Nanobody swaps against a DUF3592 domain-containing protein

The surface this nanobody covers is a patch of strands and adjoining loops, with aromatic, aliphatic and acidic side chains. It belongs to the target, a DUF3592 domain-containing protein from Cytophagales, possibly shown here as a single domain. All structures are modelled, so read every effect on binding as a prediction rather than a measurement.

Target sequence: MKNVHRYLPWILVFIAFFWLGWRYYKKEANKKMVEENYFFAVGKISNYGYRGTYRNYYLTYSFKVGDELYSKLTSIPYKLFPDCEYDFSICSDKEFWIAYEIGNPSNSLINLDIEIQGIEDPVPPKNLDGFR

Starting binder: EVQLVESGGGLVQPGGSLRLSCAASDYTVRFNPMGWYRQAPGKGREFVAAISYNGNTLYADSVKGRFTISRDNSKNTVYLQMNSLRAEDTAVYYCAAESPRSGEFSYWGQGTQVTVSS

In silico complex, binder last:
Amino acid sequence: MKNVHRYLPWILVFIAFFWLGWRYYKKEANKKMVEENYFFAVGKISNYGYRGTYRNYYLTYSFKVGDELYSKLTSIPYKLFPDCEYDFSICSDKEFWIAYEIGNPSNSLINLDIEIQGIEDPVPPKNLDGFR
Amino acid sequence: EVQLVESGGGLVQPGGSLRLSCAASDYTVRFNPMGWYRQAPGKGREFVAAISYNGNTLYADSVKGRFTISRDNSKNTVYLQMNSLRAEDTAVYYCAAESPRSGEFSYWGQGTQVTVSS
Repeated sequence: MKNVHRYLPWILVFIAFFWLGWRYYKKEANKKMVEENYFFAVGKISNYGYRGTYRNYYLTYSFKVGDELYSKLTSIPYKLFPDCEYDFSICSDKEFWIAYEIGNPSNSLINLDIEIQGIEDPVPPKNLDGFR
Repeated sequence: EVQLVESGGGLVQPGGSLRLSCAASDYTVRFNPMGWYRQAPGKGREFVAAISYNGNTLYADSVKGRFTISRDNSKNTVYLQMNSLRAEDTAVYYCAAESPRSGEFSYWGQGTQVTVSS
């Protein structure tokens, strides 16, 4: 019992490494599941903001599959949509391609590089390049 | 006015094969996921198979390994190859197209009868 405090910094370091490694592995596994078998959908931004003192930017997108609405929070590059910071209504109608895992639409990817621009019958991408 | 025209239905013996076709005539569904549903007498409409413009597929468990969906994008036509047919496959088969914007199968054909005589 008395020696636990001497090893505590090392235990915390190992826990942090394991947690970071597990999160990375899980994220990559989920992405691969989408890439293996997916359908496209058109999604919209439902929320935009940042968190923490480092201003890590996030958005939530949503899309429909059948009668069900699905949403996912994802990190985004710094100032990707600067107008959204000041007035979300500018961005709430923007549409993007979503690739979702067939049978599990909660697992999805978005292509934020290509806005669909209100095209009635948009042509889906040929592959998942740029999807995150 | 979306038109989905099914063909290839008919009467077949158990264990036999049949190929259904569905041609979409309207530009507005050209890139949409397309698929097949079926409705047996006295039952609700049941999902069979779907295929995206990019070739990704989904099958109902009851037809996996026996049915194959395919798509010819140049003809905007979807095919359902039905092998090892059983009496329970007897139904009216409907072609359908989904809107990626709504996530609903919103466009339907008139249906084609498939009868598997036992």

Each step makes a swap in one of the binder's recognition loops, CDR1, CDR2 or CDR3, and is compared with the parent, the best design so far.

1. What does L58D do to a CDR2 leucine that rests against target I102? Result: The swap is predicted to impair binding and is dropped. No reliable pose emerges, but a charged carboxylate is probably a poor partner for isoleucine.

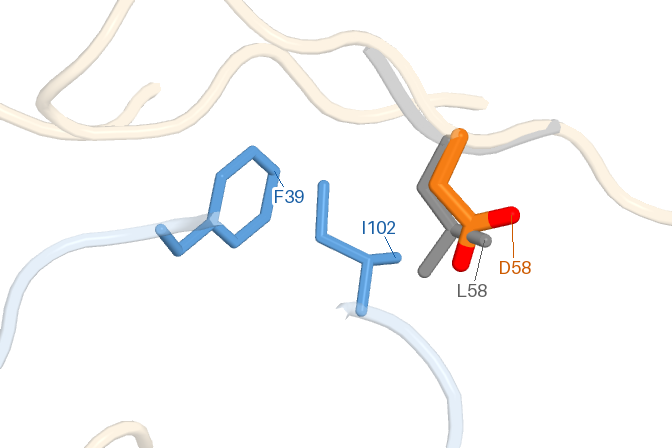
L58D overlaid on the parent's pose, with the old side chain gray, the new one orange, and target F39 and I102 blue. Here and below, any dashes link polar atoms that lie close in one sampled model; only those that persist from model to model count as bonds in the text.

2. How does L58F fare, placing an aromatic ring at the same contact with target I102? Result: It is computed to be unfavorable, and leucine stays. The binder's placement is uncertain. Since both aspartate and phenylalanine lose, leucine's shape may matter along with its nonpolar character.

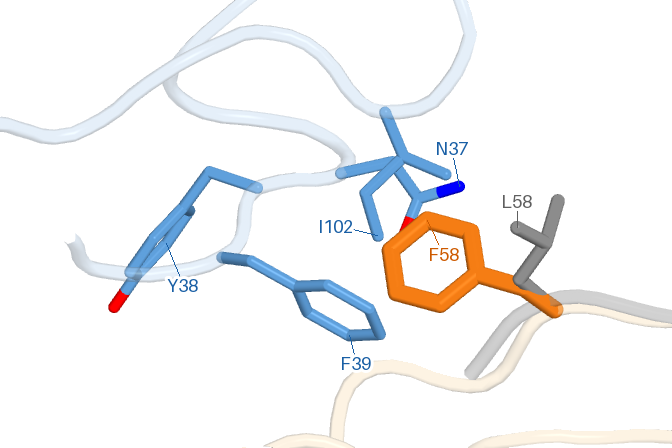
L58F overlaid on the parent's pose, near target N37, Y38, F39 and I102.

3. What follows from R101H in CDR3, where arginine lies against target V42, forms a salt bridge with E95 and hydrogen-bonds to the I119 backbone? Result: The swap is predicted to be damaging and is set aside. It yields no dependable pose. Histidine, shorter and mostly neutral, probably cannot supply arginine's reach or charge.

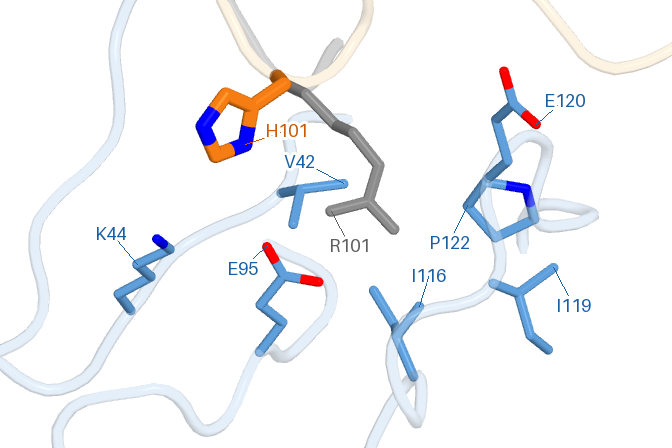
R101H overlaid on the parent's pose, near target V42, E95 and I119.

4. What happens with T28S, which removes a methyl group from a CDR1 threonine that grazes target D121? Result: The modelled interface deteriorates, so threonine remains. The variant cannot be placed with confidence, and so faint a contact does not explain the loss.

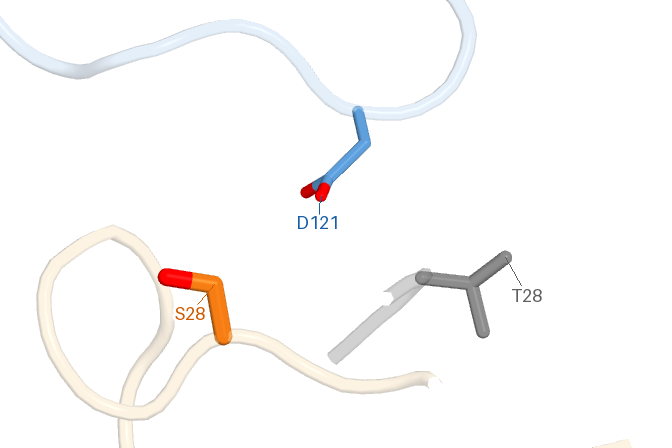
T28S overlaid on the parent's pose, beside target D121.

5. How does Y53R fare at a CDR2 tyrosine with no consistent target contact? Result: Arginine is computed to be unfavorable and is not kept. The pose is unresolved, and the parent's contacts offer no explanation.

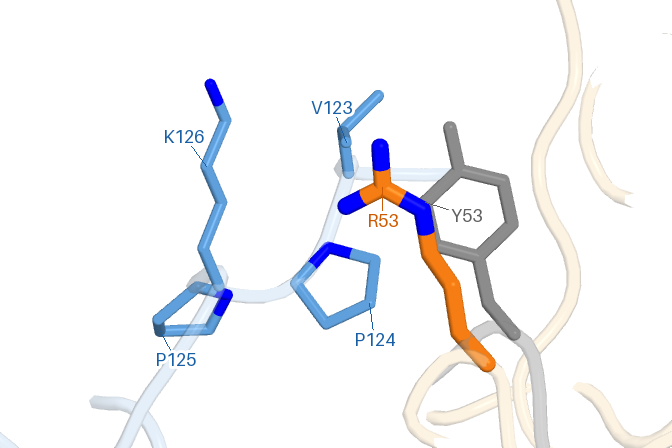
Y53R with target V123, P124, P125 and K126.

6. What does R101Y do in place of the arginine that engages target V42, E95 and the I119 backbone? Result: Tyrosine is predicted to impair binding, and the parent stands. No trustworthy pose is found. Like histidine, tyrosine replaces a flexible, positively charged side chain with a ring, which probably costs the pairing with E95.

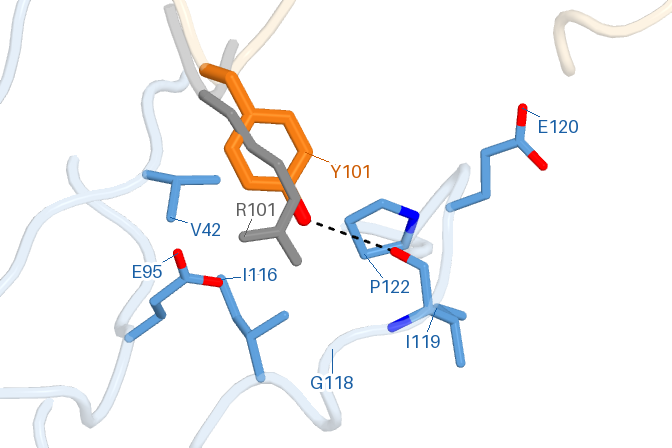
R101Y with target V42, E95 and I119.

7. What comes of R30N, at a CDR1 arginine that has no lasting contact with the target? Result: The swap is predicted to be damaging, so arginine stays. The variant's position is uncertain, and the contacts do not reveal why.

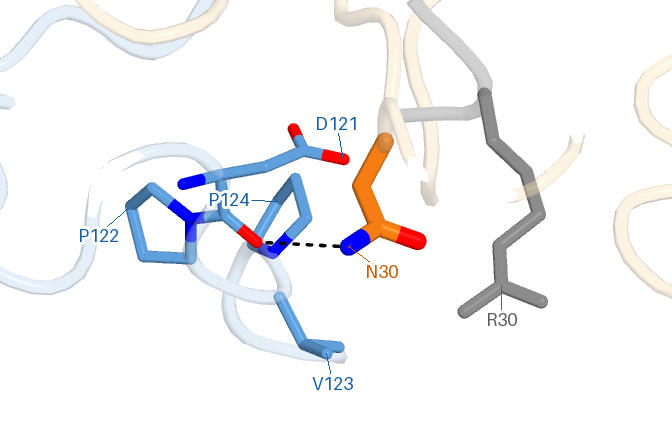
R30N with target D121, P122, V123 and P124.

8. What happens with V29P, at a CDR1 valine that also lacks a consistent target contact? Result: The modelled interface improves, and this variant becomes the parent. Proline only brushes target V123 and P124, but other contacts shift. Binder R30 gains packing against target D121, binder L58 against target F39, and binder R101 against target E95. Meanwhile, binder F31 leaves target V123 and P124, and binder P100 leaves target A41. Proline restricts the backbone, so it may favor a CDR1 shape that seats the binder better.

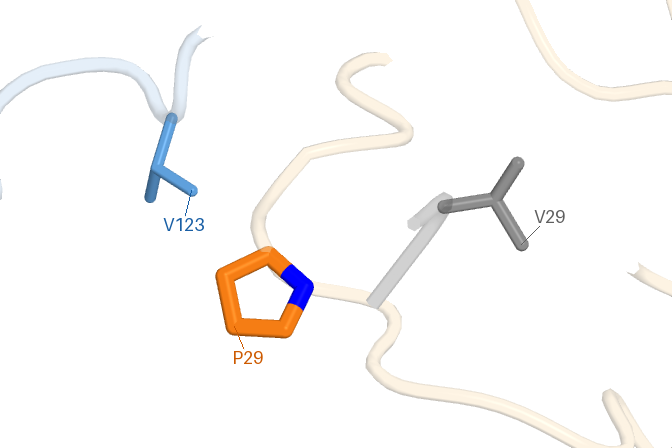
V29P near target V123, with the previous binder overlaid on the new pose.

9. How does Y107F fare, removing the hydroxyl from a CDR3 tyrosine that skims target D121? Result: It is predicted to be tolerated, with essentially no change, and is not adopted. Phenylalanine makes no persistent contact, suggesting that the original touch contributes little.

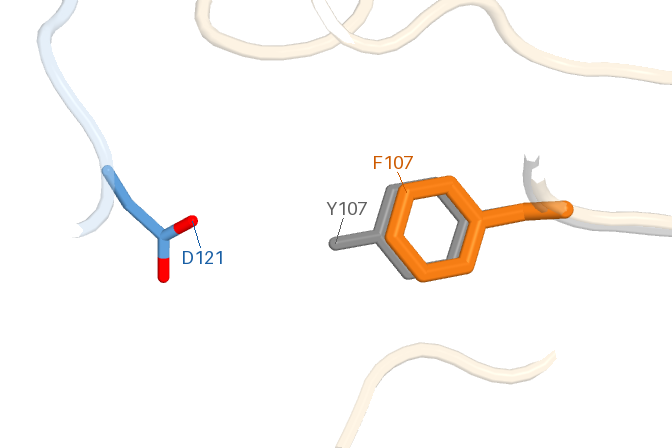
Y107F beside target D121.

10. What does R101H do in this parent, where arginine lies against target V42, E95 and P122, pairs with the charge of E95, and hydrogen-bonds to the backbones of I116, I119 and E120? Result: The swap is computed to be strongly unfavorable, and arginine remains. Again no reliable pose emerges. Arginine's guanidinium group can serve an acid and backbone carbonyls at once, which probably neither histidine nor tyrosine can do here.

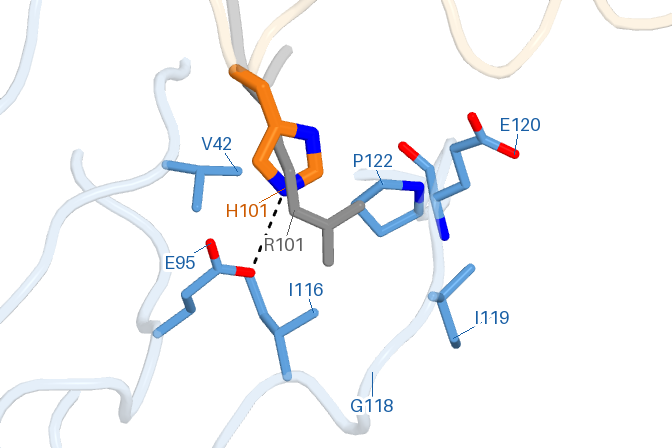
R101H with target V42, E95, I116, I119, E120 and P122.

11. What follows from P33I, at a CDR1 proline that sits against target F39? Result: It is predicted to be highly advantageous and is carried forward in the new parent. Isoleucine still meets F39. Binder R30 gains backbone-mediated hydrogen bonding with target D121, and binder N32 now bonds to the target F40 backbone, while binder P100 loses its backbone bond with target V42. Isoleucine may preserve the nonpolar contact while freeing the backbone to align nearby polar groups.

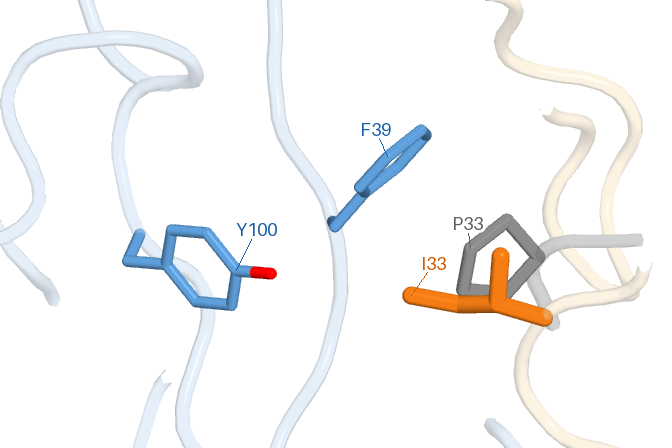
P33I with target F39 and Y100.

12. How does T28S fare now that the threonine presses against target D121? Result: The computed effect is about neutral, and the parent is retained. Serine has no steady contact, so this packing appears dispensable. The contrast with step 4 suggests that a swap's effect depends on the design around it.

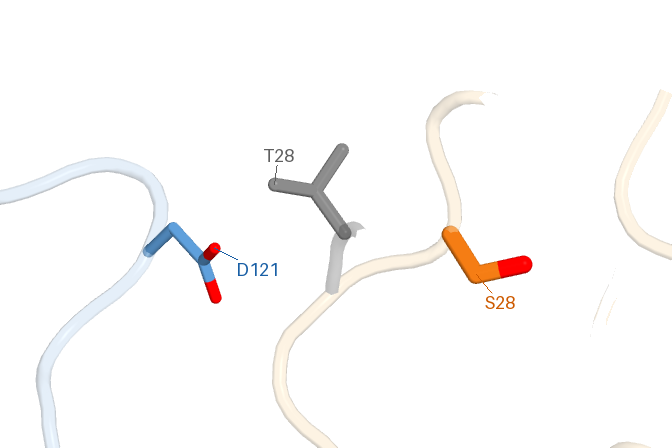
T28S beside target D121.

13. What comes of T57H, at a CDR2 threonine lightly touching target N37, F39 and I102? Result: Histidine is predicted to be tolerated without clear gain, so threonine stays. The new ring grazes target N37 and F39, and binder L58 loses its packing with F39. Position 57 may be too peripheral for this swap to matter much.

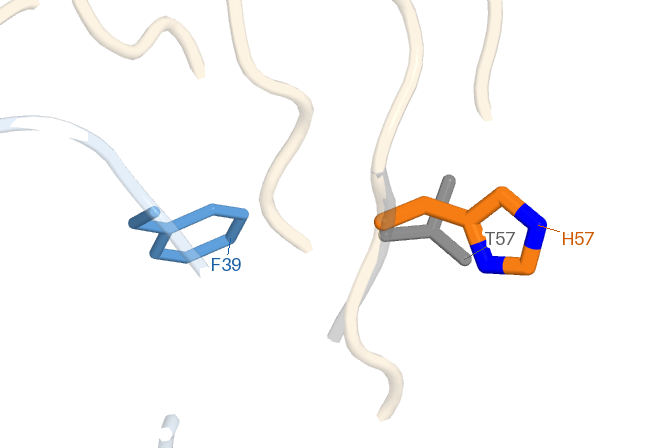
T57H beside target F39.

14. What does N32S do to the CDR1 asparagine that hydrogen-bonds to the target F40 backbone? Result: The modelled interface deteriorates sharply, and the swap is discarded. Serine loses that bond and merely brushes target P124. Although also polar, it is probably too short to reach the same backbone partner.

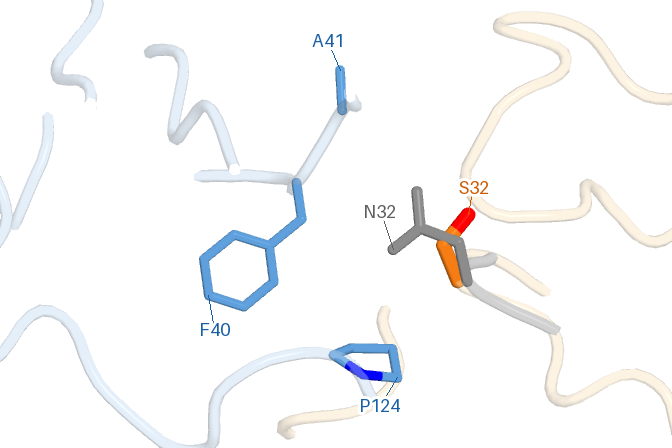
N32S with target F40, A41 and P124.

15. What happens with N54P in CDR2, where asparagine hydrogen-bonds to target Y38 and the K126 backbone while resting against K126? Result: Proline is predicted to impair binding and is not kept. It lies against target F40 and K126 without those bonds. Binder R30 also loses its bond to the target D121 backbone, and binder L58 its packing with target F39. The new nonpolar contact apparently cannot repay these losses.

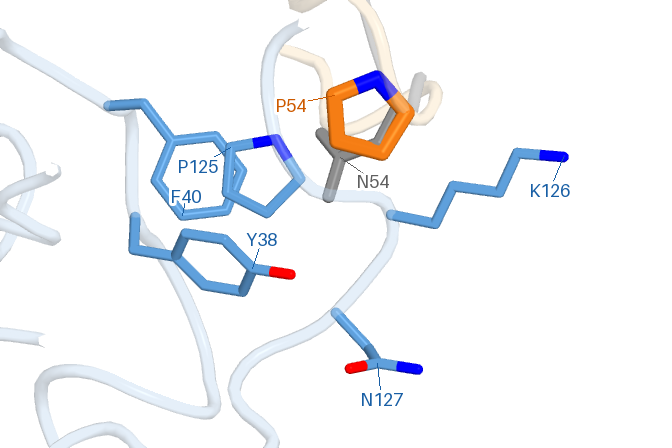
N54P with target Y38, F40 and K126.

16. How does Y53L fare, with this CDR2 tyrosine now lying against target V123 and P124? Result: The swap is computed to be unfavorable, and tyrosine stays. Leucine retains only the P124 contact. Binder N32 gains packing with target F40 and binder P100 regains its backbone bond with target V42, but binder R30 loses its bond to the target D121 backbone and binder N54 its packing with target K126. A broad ring may suit this valine-proline surface, although that would not explain the arginine result in step 5, when the contact is absent.

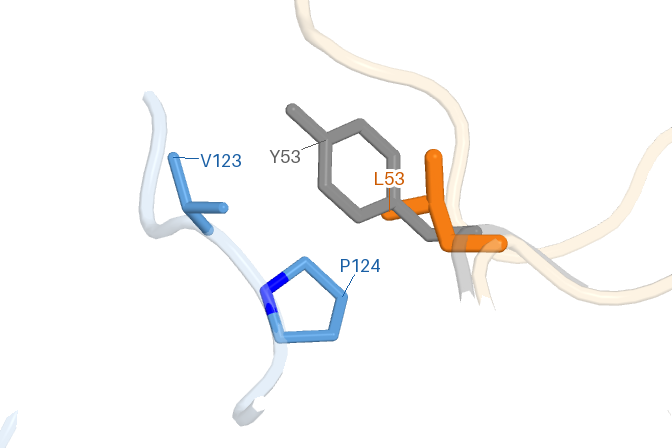
Y53L with target V123 and P124.

The best design overall carries V29P and P33I. It is predicted to bind far better than the starting nanobody, and its interface is modelled with confidence.

Final binder: EVQLVESGGGLVQPGGSLRLSCAASDYTPRFNIMGWYRQAPGKGREFVAAISYNGNTLYADSVKGRFTISRDNSKNTVYLQMNSLRAEDTAVYYCAAESPRSGEFSYWGQGTQVTVSS

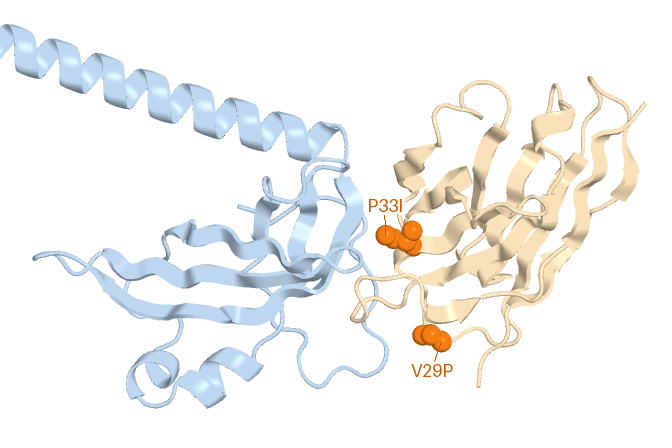
The whole final complex, with the target pale blue, the binder pale orange, and the side chains changed by V29P and P33I as orange spheres.

What does this target want from a binder? The predictions favor polar side chains that reach its backbone, flanked by nonpolar packing. Binder R101 supplies length and positive charge for target E95 and the I116 and I119 backbones. Asparagine suits binder position 32, bonding to the target F40 backbone, and position 54, bonding to target Y38 and the K126 backbone.

For packing, the models favor binder I33 against target F39, binder L58 against target F39 and I102, and binder Y53 against target V123 and P124. In CDR1 they prefer proline at 29 but not at 33, probably for loop shape, and binder R30 ends up in a salt bridge with target D121.

The predictions argue against histidine or tyrosine at binder position 101, serine at 32, proline at 54, aspartate or phenylalanine at 58, arginine or leucine at 53, and asparagine at 30. T57H and Y107F appear tolerated without benefit, as does T28S in the design carrying both CDR1 swaps.